# Reading edits at a nanobody interface

The target is a bacterial protein of the nuclear transport factor 2 family.

Target sequence: MRREEVATFAAQWAAAWNRADVEAVLAHFHDDIVFTSPTALAVAGTATVHGKPALRAYWRAALAGIGTLHFTVDRVLWDPASRELAIIYVSRVDGRVRRMSENLRFGEDGLIIAAEVFHGVAGED

Starting nanobody, numbered sequentially along the chain: QLQLVESGGGLVQAGGSMRLSCAASRNTNSYVVGWHRQAPGKQRELVAKIFGDIIIYADSVKGRFTISRDNTKNTVYLQMNSLKVEDTAVYYCAALLVMNGEEYWGQGTQVTVSS

The two are predicted to dock like this:
Amino acid sequence: MRREEVATFAAQWAAAWNRADVEAVLAHFHDDIVFTSPTALAVAGTATVHGKPALRAYWRAALAGIGTLHFTVDRVLWDPASRELAIIYVSRVDGRVRRMSENLRFGEDGLIIAAEVFHGVAGED
Amino acid sequence: QLQLVESGGGLVQAGGSMRLSCAASRNTNSYVVGWHRQAPGKQRELVAKIFGDIIIYADSVKGRFTISRDNTKNTVYLQMNSLKVEDTAVYYCAALLVMNGEEYWGQGTQVTVSS
């Protein structure tokens, strides 16, 4: 992927989250996705969620009861050799602001086969 | 901002029961809500947590404590049965927002189990 295509993907990814459209986000993911998150560790005692059905359930539960959610993409970092993308963004959820990174690895078929979220510096409205 | 207010602590005899309440300022379905405790001279430790259908207990309280959620009252409960002197601690309610990791803590409530 060229850098412009990666920036477009990140914008589409953020837009899907901003609509709370879990299926639009999942459409980019391989059925055998491995998702890693510090809050998955807090939820289930293991940092990883395996497979699309489990990830769908996880994200739908995580969105339940949220009043507002808005992700703003700051920048992207792309390594074409490893097919790894880092989306650096600002997360605003119910007025709470935190800098985040969503790190994605793409397979040869263009689907995401691994994803990890990093929770960065917190702020307040 | 999520606010958490604990209640229900106090003095109880060993073998007795007590129920702690954590009242939240909004619905907490998108949070991992948990009870932690800190005994004198010890590190704070997880007691129990709930997220959706997932409930996890510390080994030391399994079978004696029950965590539950009442969404109509935005309240999470900790029912503590068969209390032991070693359960004496300050109990804290905490909530972790799953989507971005924001943490919120209550002020704590003292539980004292007398022999």

Every structure described here, and every effect on binding, is predicted by computation rather than measured.

## CDR1, CDR2 and the target's arginines

The first candidate carries S30P in the binder's CDR1. The original serine rests against target I66 and hydrogen-bonds to the backbone of target A64, including a link from backbone to backbone.

Predicted affinity rises, and this candidate becomes the incumbent, the best design so far and the base for further edits. Proline has no amide hydrogen or hydroxyl, and the hydrogen bonds disappear, but its ring lies against the target loop at A64, G65 and I66. Broader packing, perhaps with a stiffer CDR1, seems to outweigh the loss.

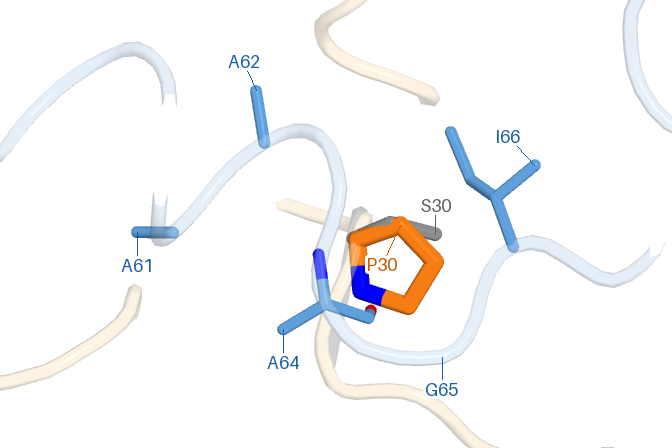
S30P beside target A61, A62, A64, G65 and I66, with the old side chain gray, the new one orange and the target's residues blue. Only one of the repeated predictions is pictured each time, with dashes for its possible hydrogen bonds; the text follows the consensus of the predictions, so the two can differ.

Next comes I54V in CDR2, where the incumbent's isoleucine only grazes target V43. The candidate ranks about level, so I54 stays. Valine settles against V43, while binder Q1 loses contact with target R96. Both side chains are branched and nonpolar, which may explain why either serves.

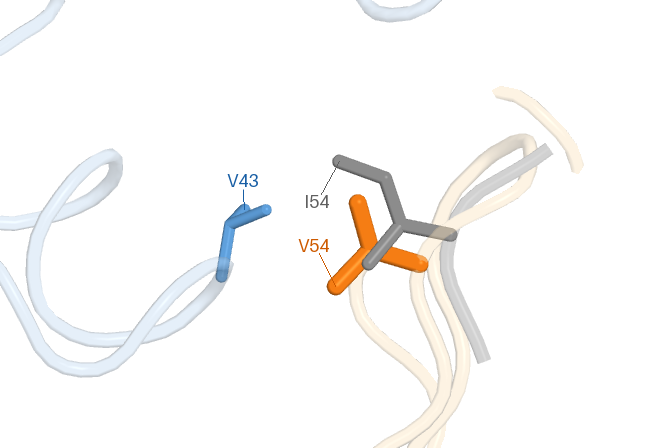
I54V shown with target V43.

The third candidate pairs N29L in CDR1 with E102A in CDR3. Binder N29 lies against target A64, and binder E102 forms a salt bridge with target R98.

The pair is predicted to bind more weakly and is set aside. L29 merely brushes target G65, and A102 touches target R96 but cannot form a salt bridge. Binder P30 also loses its packing on target G65 and I66, although new contacts appear elsewhere, such as binder M99 with target L69. Either the disturbed CDR1 or the missing charge could be responsible.

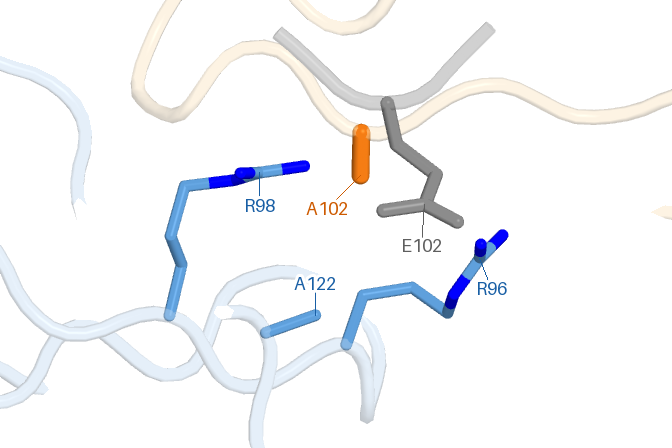
E102A shown with target R96, R98 and A122.

## CDR1 between the target's helix and loop

V32L lengthens a CDR1 side chain that sits against V43, in a target helix. This candidate ranks higher and becomes the incumbent, now carrying S30P and V32L. Leucine keeps the V43 contact and also reaches target A42. Its extra carbon probably lets it cover more of this nonpolar patch.

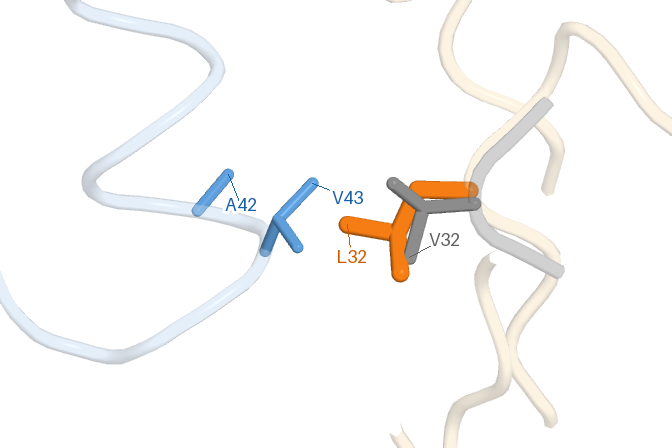
V32L beside target A42 and V43.

P30E puts glutamate in place of the binder proline that lies along target A64, G65 and I66. Predicted affinity falls sharply, and proline is retained.

Glutamate touches the same loop residues and even restores the backbone hydrogen bond to A64. However, it brings a negative charge close to target D94. Repulsion, possibly combined with the loss of proline's rigidity, is a likely cause. An added hydrogen bond has to be weighed against everything else a residue brings.

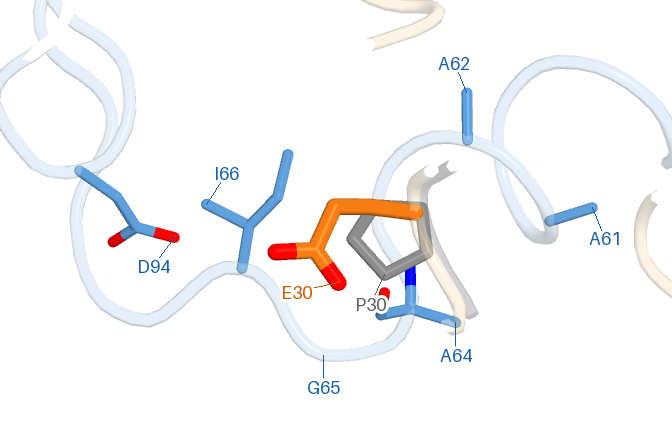
P30E with target A61, A62, A64, G65, I66 and D94.

The next candidate combines L32Q with I54V. In the incumbent, L32 covers target A42 and V43, while I54 makes only glancing contact with V43.

By the score this design is far inferior, and neither edit is kept. Q32 still reaches A42 and V43, and V54 meets V43. Elsewhere, binder R26 stops packing against target D94, and binder Y104 loses a hydrogen bond to target R96. Since I54V alone makes little difference in the earlier background, suspicion falls on glutamine, whose polar amide would shed water to face side chains that cannot hydrogen-bond with it.

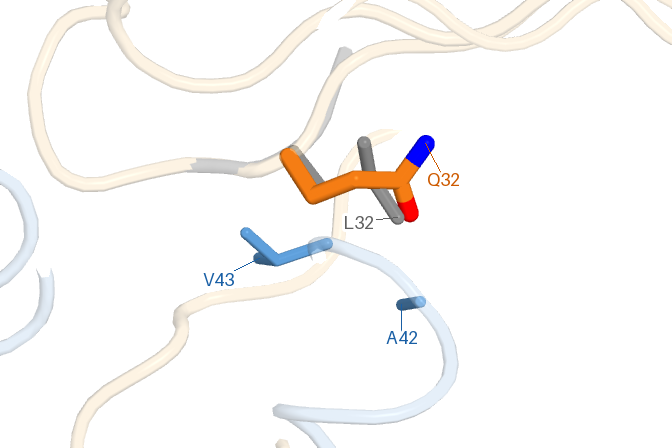
L32Q beside target A42 and V43.

N29A and P30S change neighbors in CDR1. Both old residues contact target A64, and the proline also meets G65 and I66.

The candidate ranks lower, leaving the incumbent in place. A29 stays against A64. S30 regains the backbone hydrogen bond to A64 and touches I66, but no longer packs along the rest of the loop. This agrees with the earlier preference for proline over serine, though a contribution from N29A cannot be excluded.

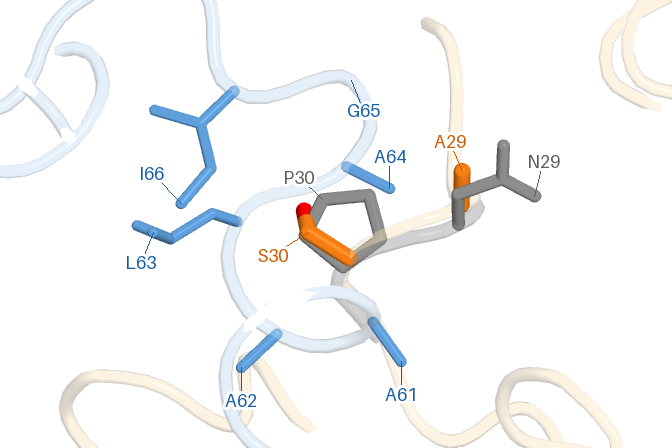
P30S and N29A with the target segment from A61 to I66.

## The binder's loops around the target's hydrophobic surface

G52A in CDR2 now accompanies E102A in CDR3. Binder G52 has no consistent contact with the target. In this incumbent, E102 rests on target R96 and forms salt bridges with both R96 and R98.

The design is predicted to bind more tightly, and both edits enter the incumbent. A52 just reaches target A61, and A102 remains against R96 without the salt bridges. Binder I54 closes onto target V43, while binder N100 gains a hydrogen bond to target S91 and contact with V93. Alanine may steady CDR2, or the smaller residue at 102 may let CDR3 settle differently. Neither edit is tested alone, so neither can take the credit.

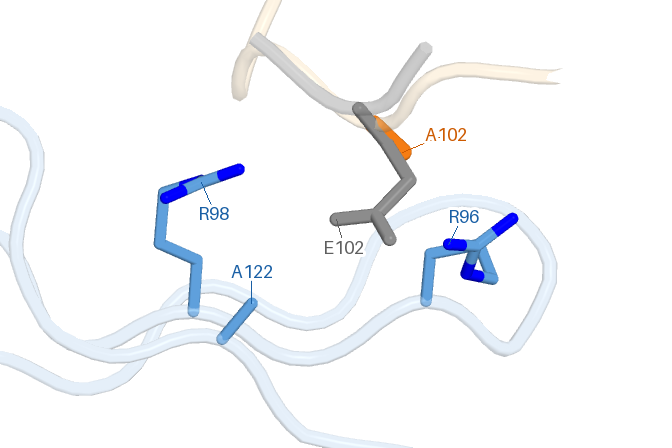
E102A beside target R96, R98 and A122.

M99I alters the CDR3 residue that nestles among target W17, A62, L63, I66 and V93. Predicted affinity is essentially unchanged, and methionine stays. Isoleucine keeps W17, L63 and V93 but loses A62 and I66, while binder E103 gains a backbone hydrogen bond to target R96. The pocket appears to accept more than one hydrophobic shape.

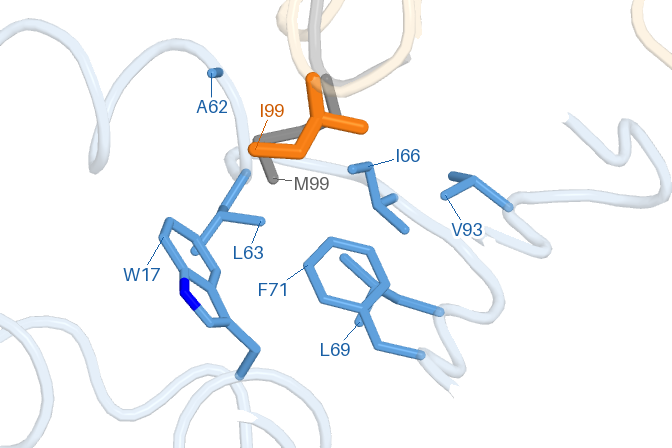
M99I among target W17, A62, L63, I66, L69, F71 and V93.

N29L is now tried by itself, replacing the binder asparagine that rests on target A64. The ranking hardly moves, and N29 is kept. Leucine makes the same contact, and binder N27 gains packing and a hydrogen bond at target G65. Position 29 looks tolerant here, so the lower rank of N29L with E102A earlier may reflect that combination or its background.

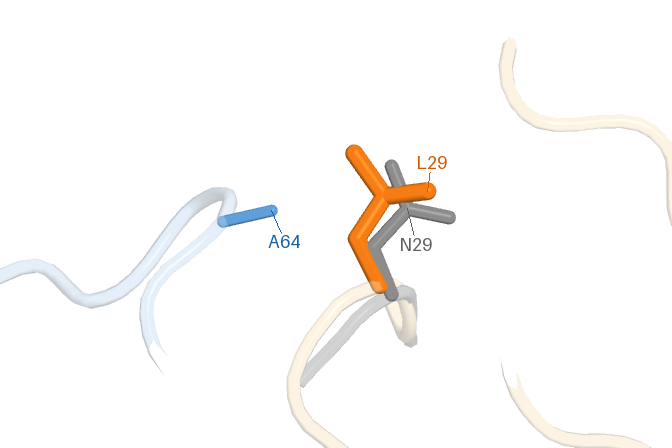
N29L shown with target A64.

F51V shrinks a CDR2 residue whose aromatic ring spans target V43, A61 and A62. Predicted affinity is far lower, and phenylalanine remains. The variant cannot be placed reliably on the target, so there are no new contacts to interpret. Valine is plausibly too short to bridge the two helices as the ring does.

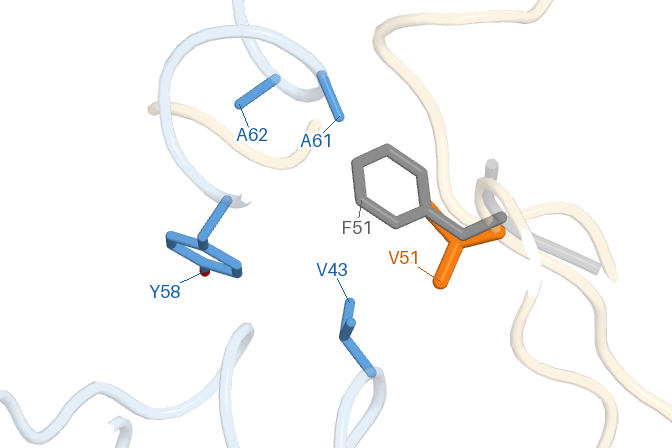
F51V with target V43, Y58, A61 and A62.

V98Q and N100L arrive together in CDR3. Binder V98 packs against target Y58 and A62 and makes a backbone hydrogen bond to T39. Binder N100 touches target V93 and M100 and hydrogen-bonds to S91, with further bonds involving backbone atoms at R96 and R98.

This candidate ranks far lower and is dropped. Its modelled position is too uncertain to show contacts. One edit puts a polar group at a nonpolar site, and the other removes an amide from a hydrogen-bond network, so either could account for the decline.

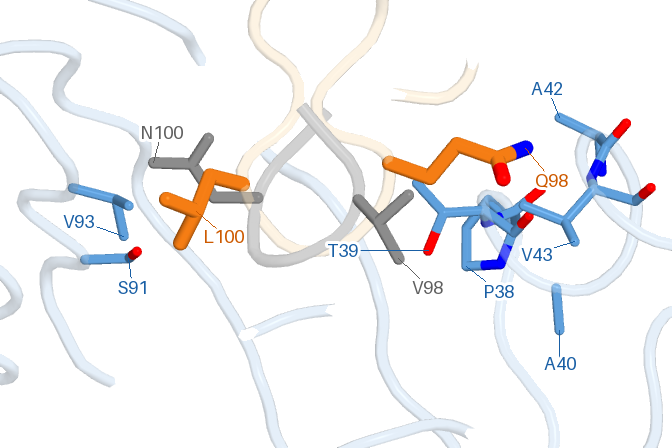
N100L and V98Q, with the variant laid onto the earlier design's pose, beside target P38, T39, A40, A42, V43, S91 and V93.

The following candidate joins P30G to F51Q. The binder's proline contacts target A64, G65 and I66, and its phenylalanine contacts target V43, A61 and A62.

Predicted affinity falls, and the incumbent stands. G30 offers only a backbone hydrogen bond to A64, and Q51 reaches only V43. A new hydrogen bond from binder Y31 to target D94 apparently fails to compensate. Reduced packing at both sites is a reasonable explanation, although their shares cannot be separated.

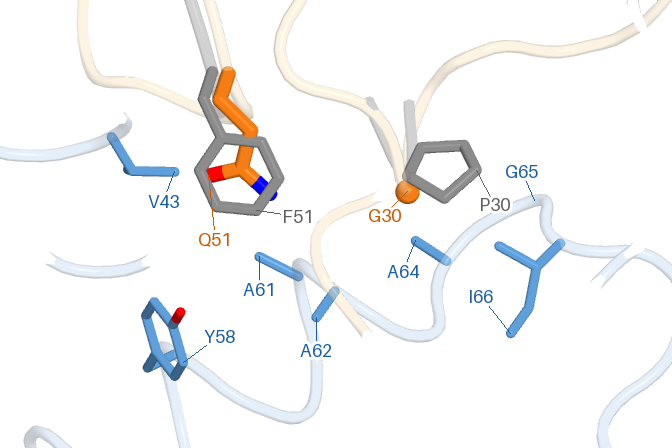
P30G and F51Q with target V43, Y58, A61, A62, A64, G65 and I66.

## CDR3 along the target's strands

L97E and G101D add acidic side chains to CDR3. Binder L97 lies on target V93, while binder G101 only skims target T39, R98 and H119.

The result is far inferior by the score, and both edits are discarded. D101 packs against T39, R98 and H119, with a hydrogen bond to H119 and a backbone one to R98. E97 still touches V93 but sits near the like charge of target D94. Binder N100 also loses target M100, and binder A102 loses target R96. Repulsion from D94 would echo P30E, though replacing glycine may also distort the loop.

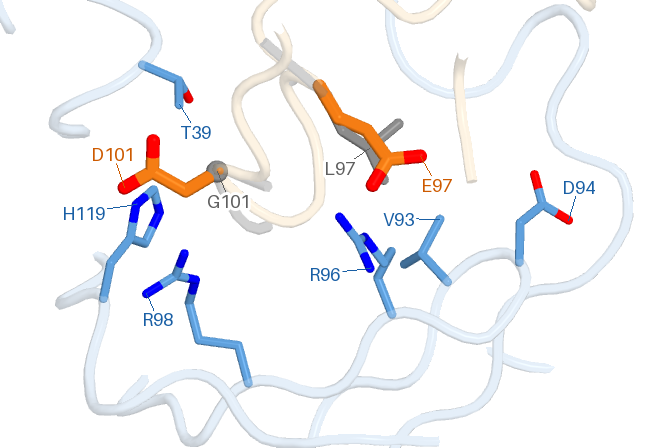
G101D and L97E with target T39, V93, D94, R96, R98 and H119.

Y104E replaces a CDR3 tyrosine that both leans on target R96 and hydrogen-bonds to it. Predicted affinity stays about the same, so tyrosine is retained. Glutamate forms a salt bridge with R96, and binder Q1 also comes to touch that arginine. Meanwhile binder I54 loses target V43, and binder M99 loses target I66. The gains and losses may roughly cancel.

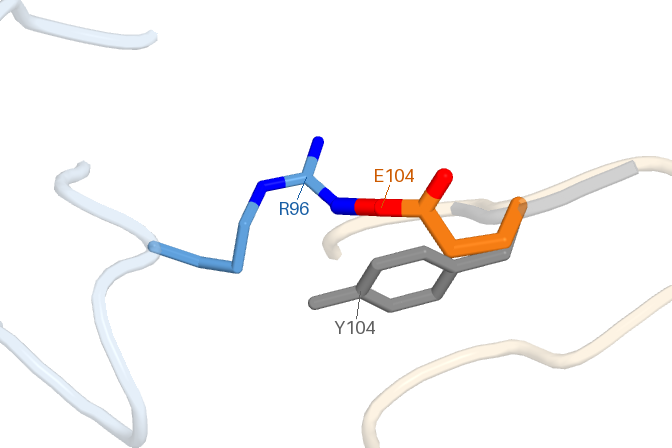
Y104E beside target R96.

## CDR1 at positions 29 and 32

N29L is combined with L32V. In the incumbent, N29 meets target A64, and L32 covers target A42 and V43.

The candidate is predicted to bind more weakly and is not adopted. L29 keeps A64, and binder N27 again engages target G65, but V32 no longer reaches A42. Because N29L alone is about neutral in this same incumbent, the shorter side chain at 32 is the likely cause.

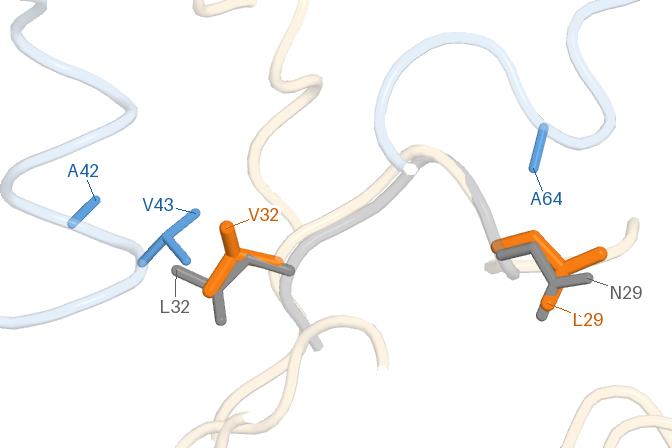
L32V and N29L with target A42, V43 and A64.

## The interface as a whole

The best design overall is the eighth candidate, which carries S30P, V32L, G52A and E102A. It ranks far higher than the starting nanobody, and its interface is predicted with confidence.

Final sequence: QLQLVESGGGLVQAGGSMRLSCAASRNTNPYLVGWHRQAPGKQRELVAKIFADIIIYADSVKGRFTISRDNTKNTVYLQMNSLKVEDTAVYYCAALLVMNGAEYWGQGTQVTVSS

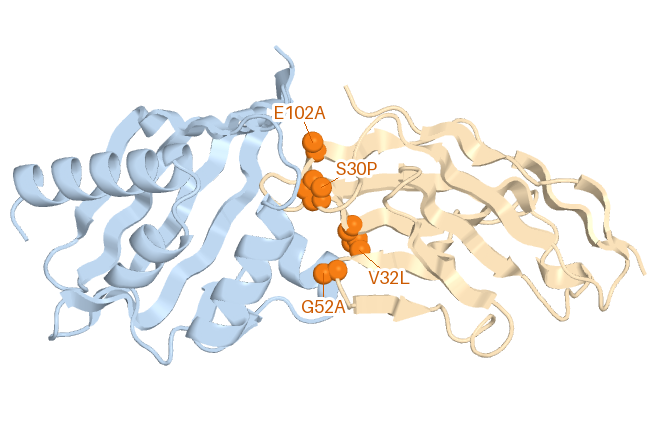
The whole final complex, with the target pale blue, the binder pale orange and the side chains that differ from the start as orange spheres.

The predictions favor a binder that covers this target's nonpolar surface with side chains of sufficient reach. In CDR1, that means proline at 30 against the target's A64 to I66 loop and leucine at 32 across target A42 and V43. In CDR2, it means phenylalanine at 51, spanning target V43, A61 and A62.

In CDR3, the favored pattern has nonpolar residues at 97 and 98, methionine or isoleucine at 99, a hydrogen-bonding asparagine at 100 and glycine at 101. Apart from 99, the evidence for these positions comes from paired edits, and the alanines at 52 and 102 are likewise favored only as a pair. Binder positions 29, 54 and 104 tolerate the single edits tried, and salt bridges to the target's arginines appear optional.

The predictions argue against acidic side chains near target D94, and against shorter or polar replacements at binder positions 32 and 51. They also disfavor giving up close nonpolar packing in exchange for a hydrogen bond.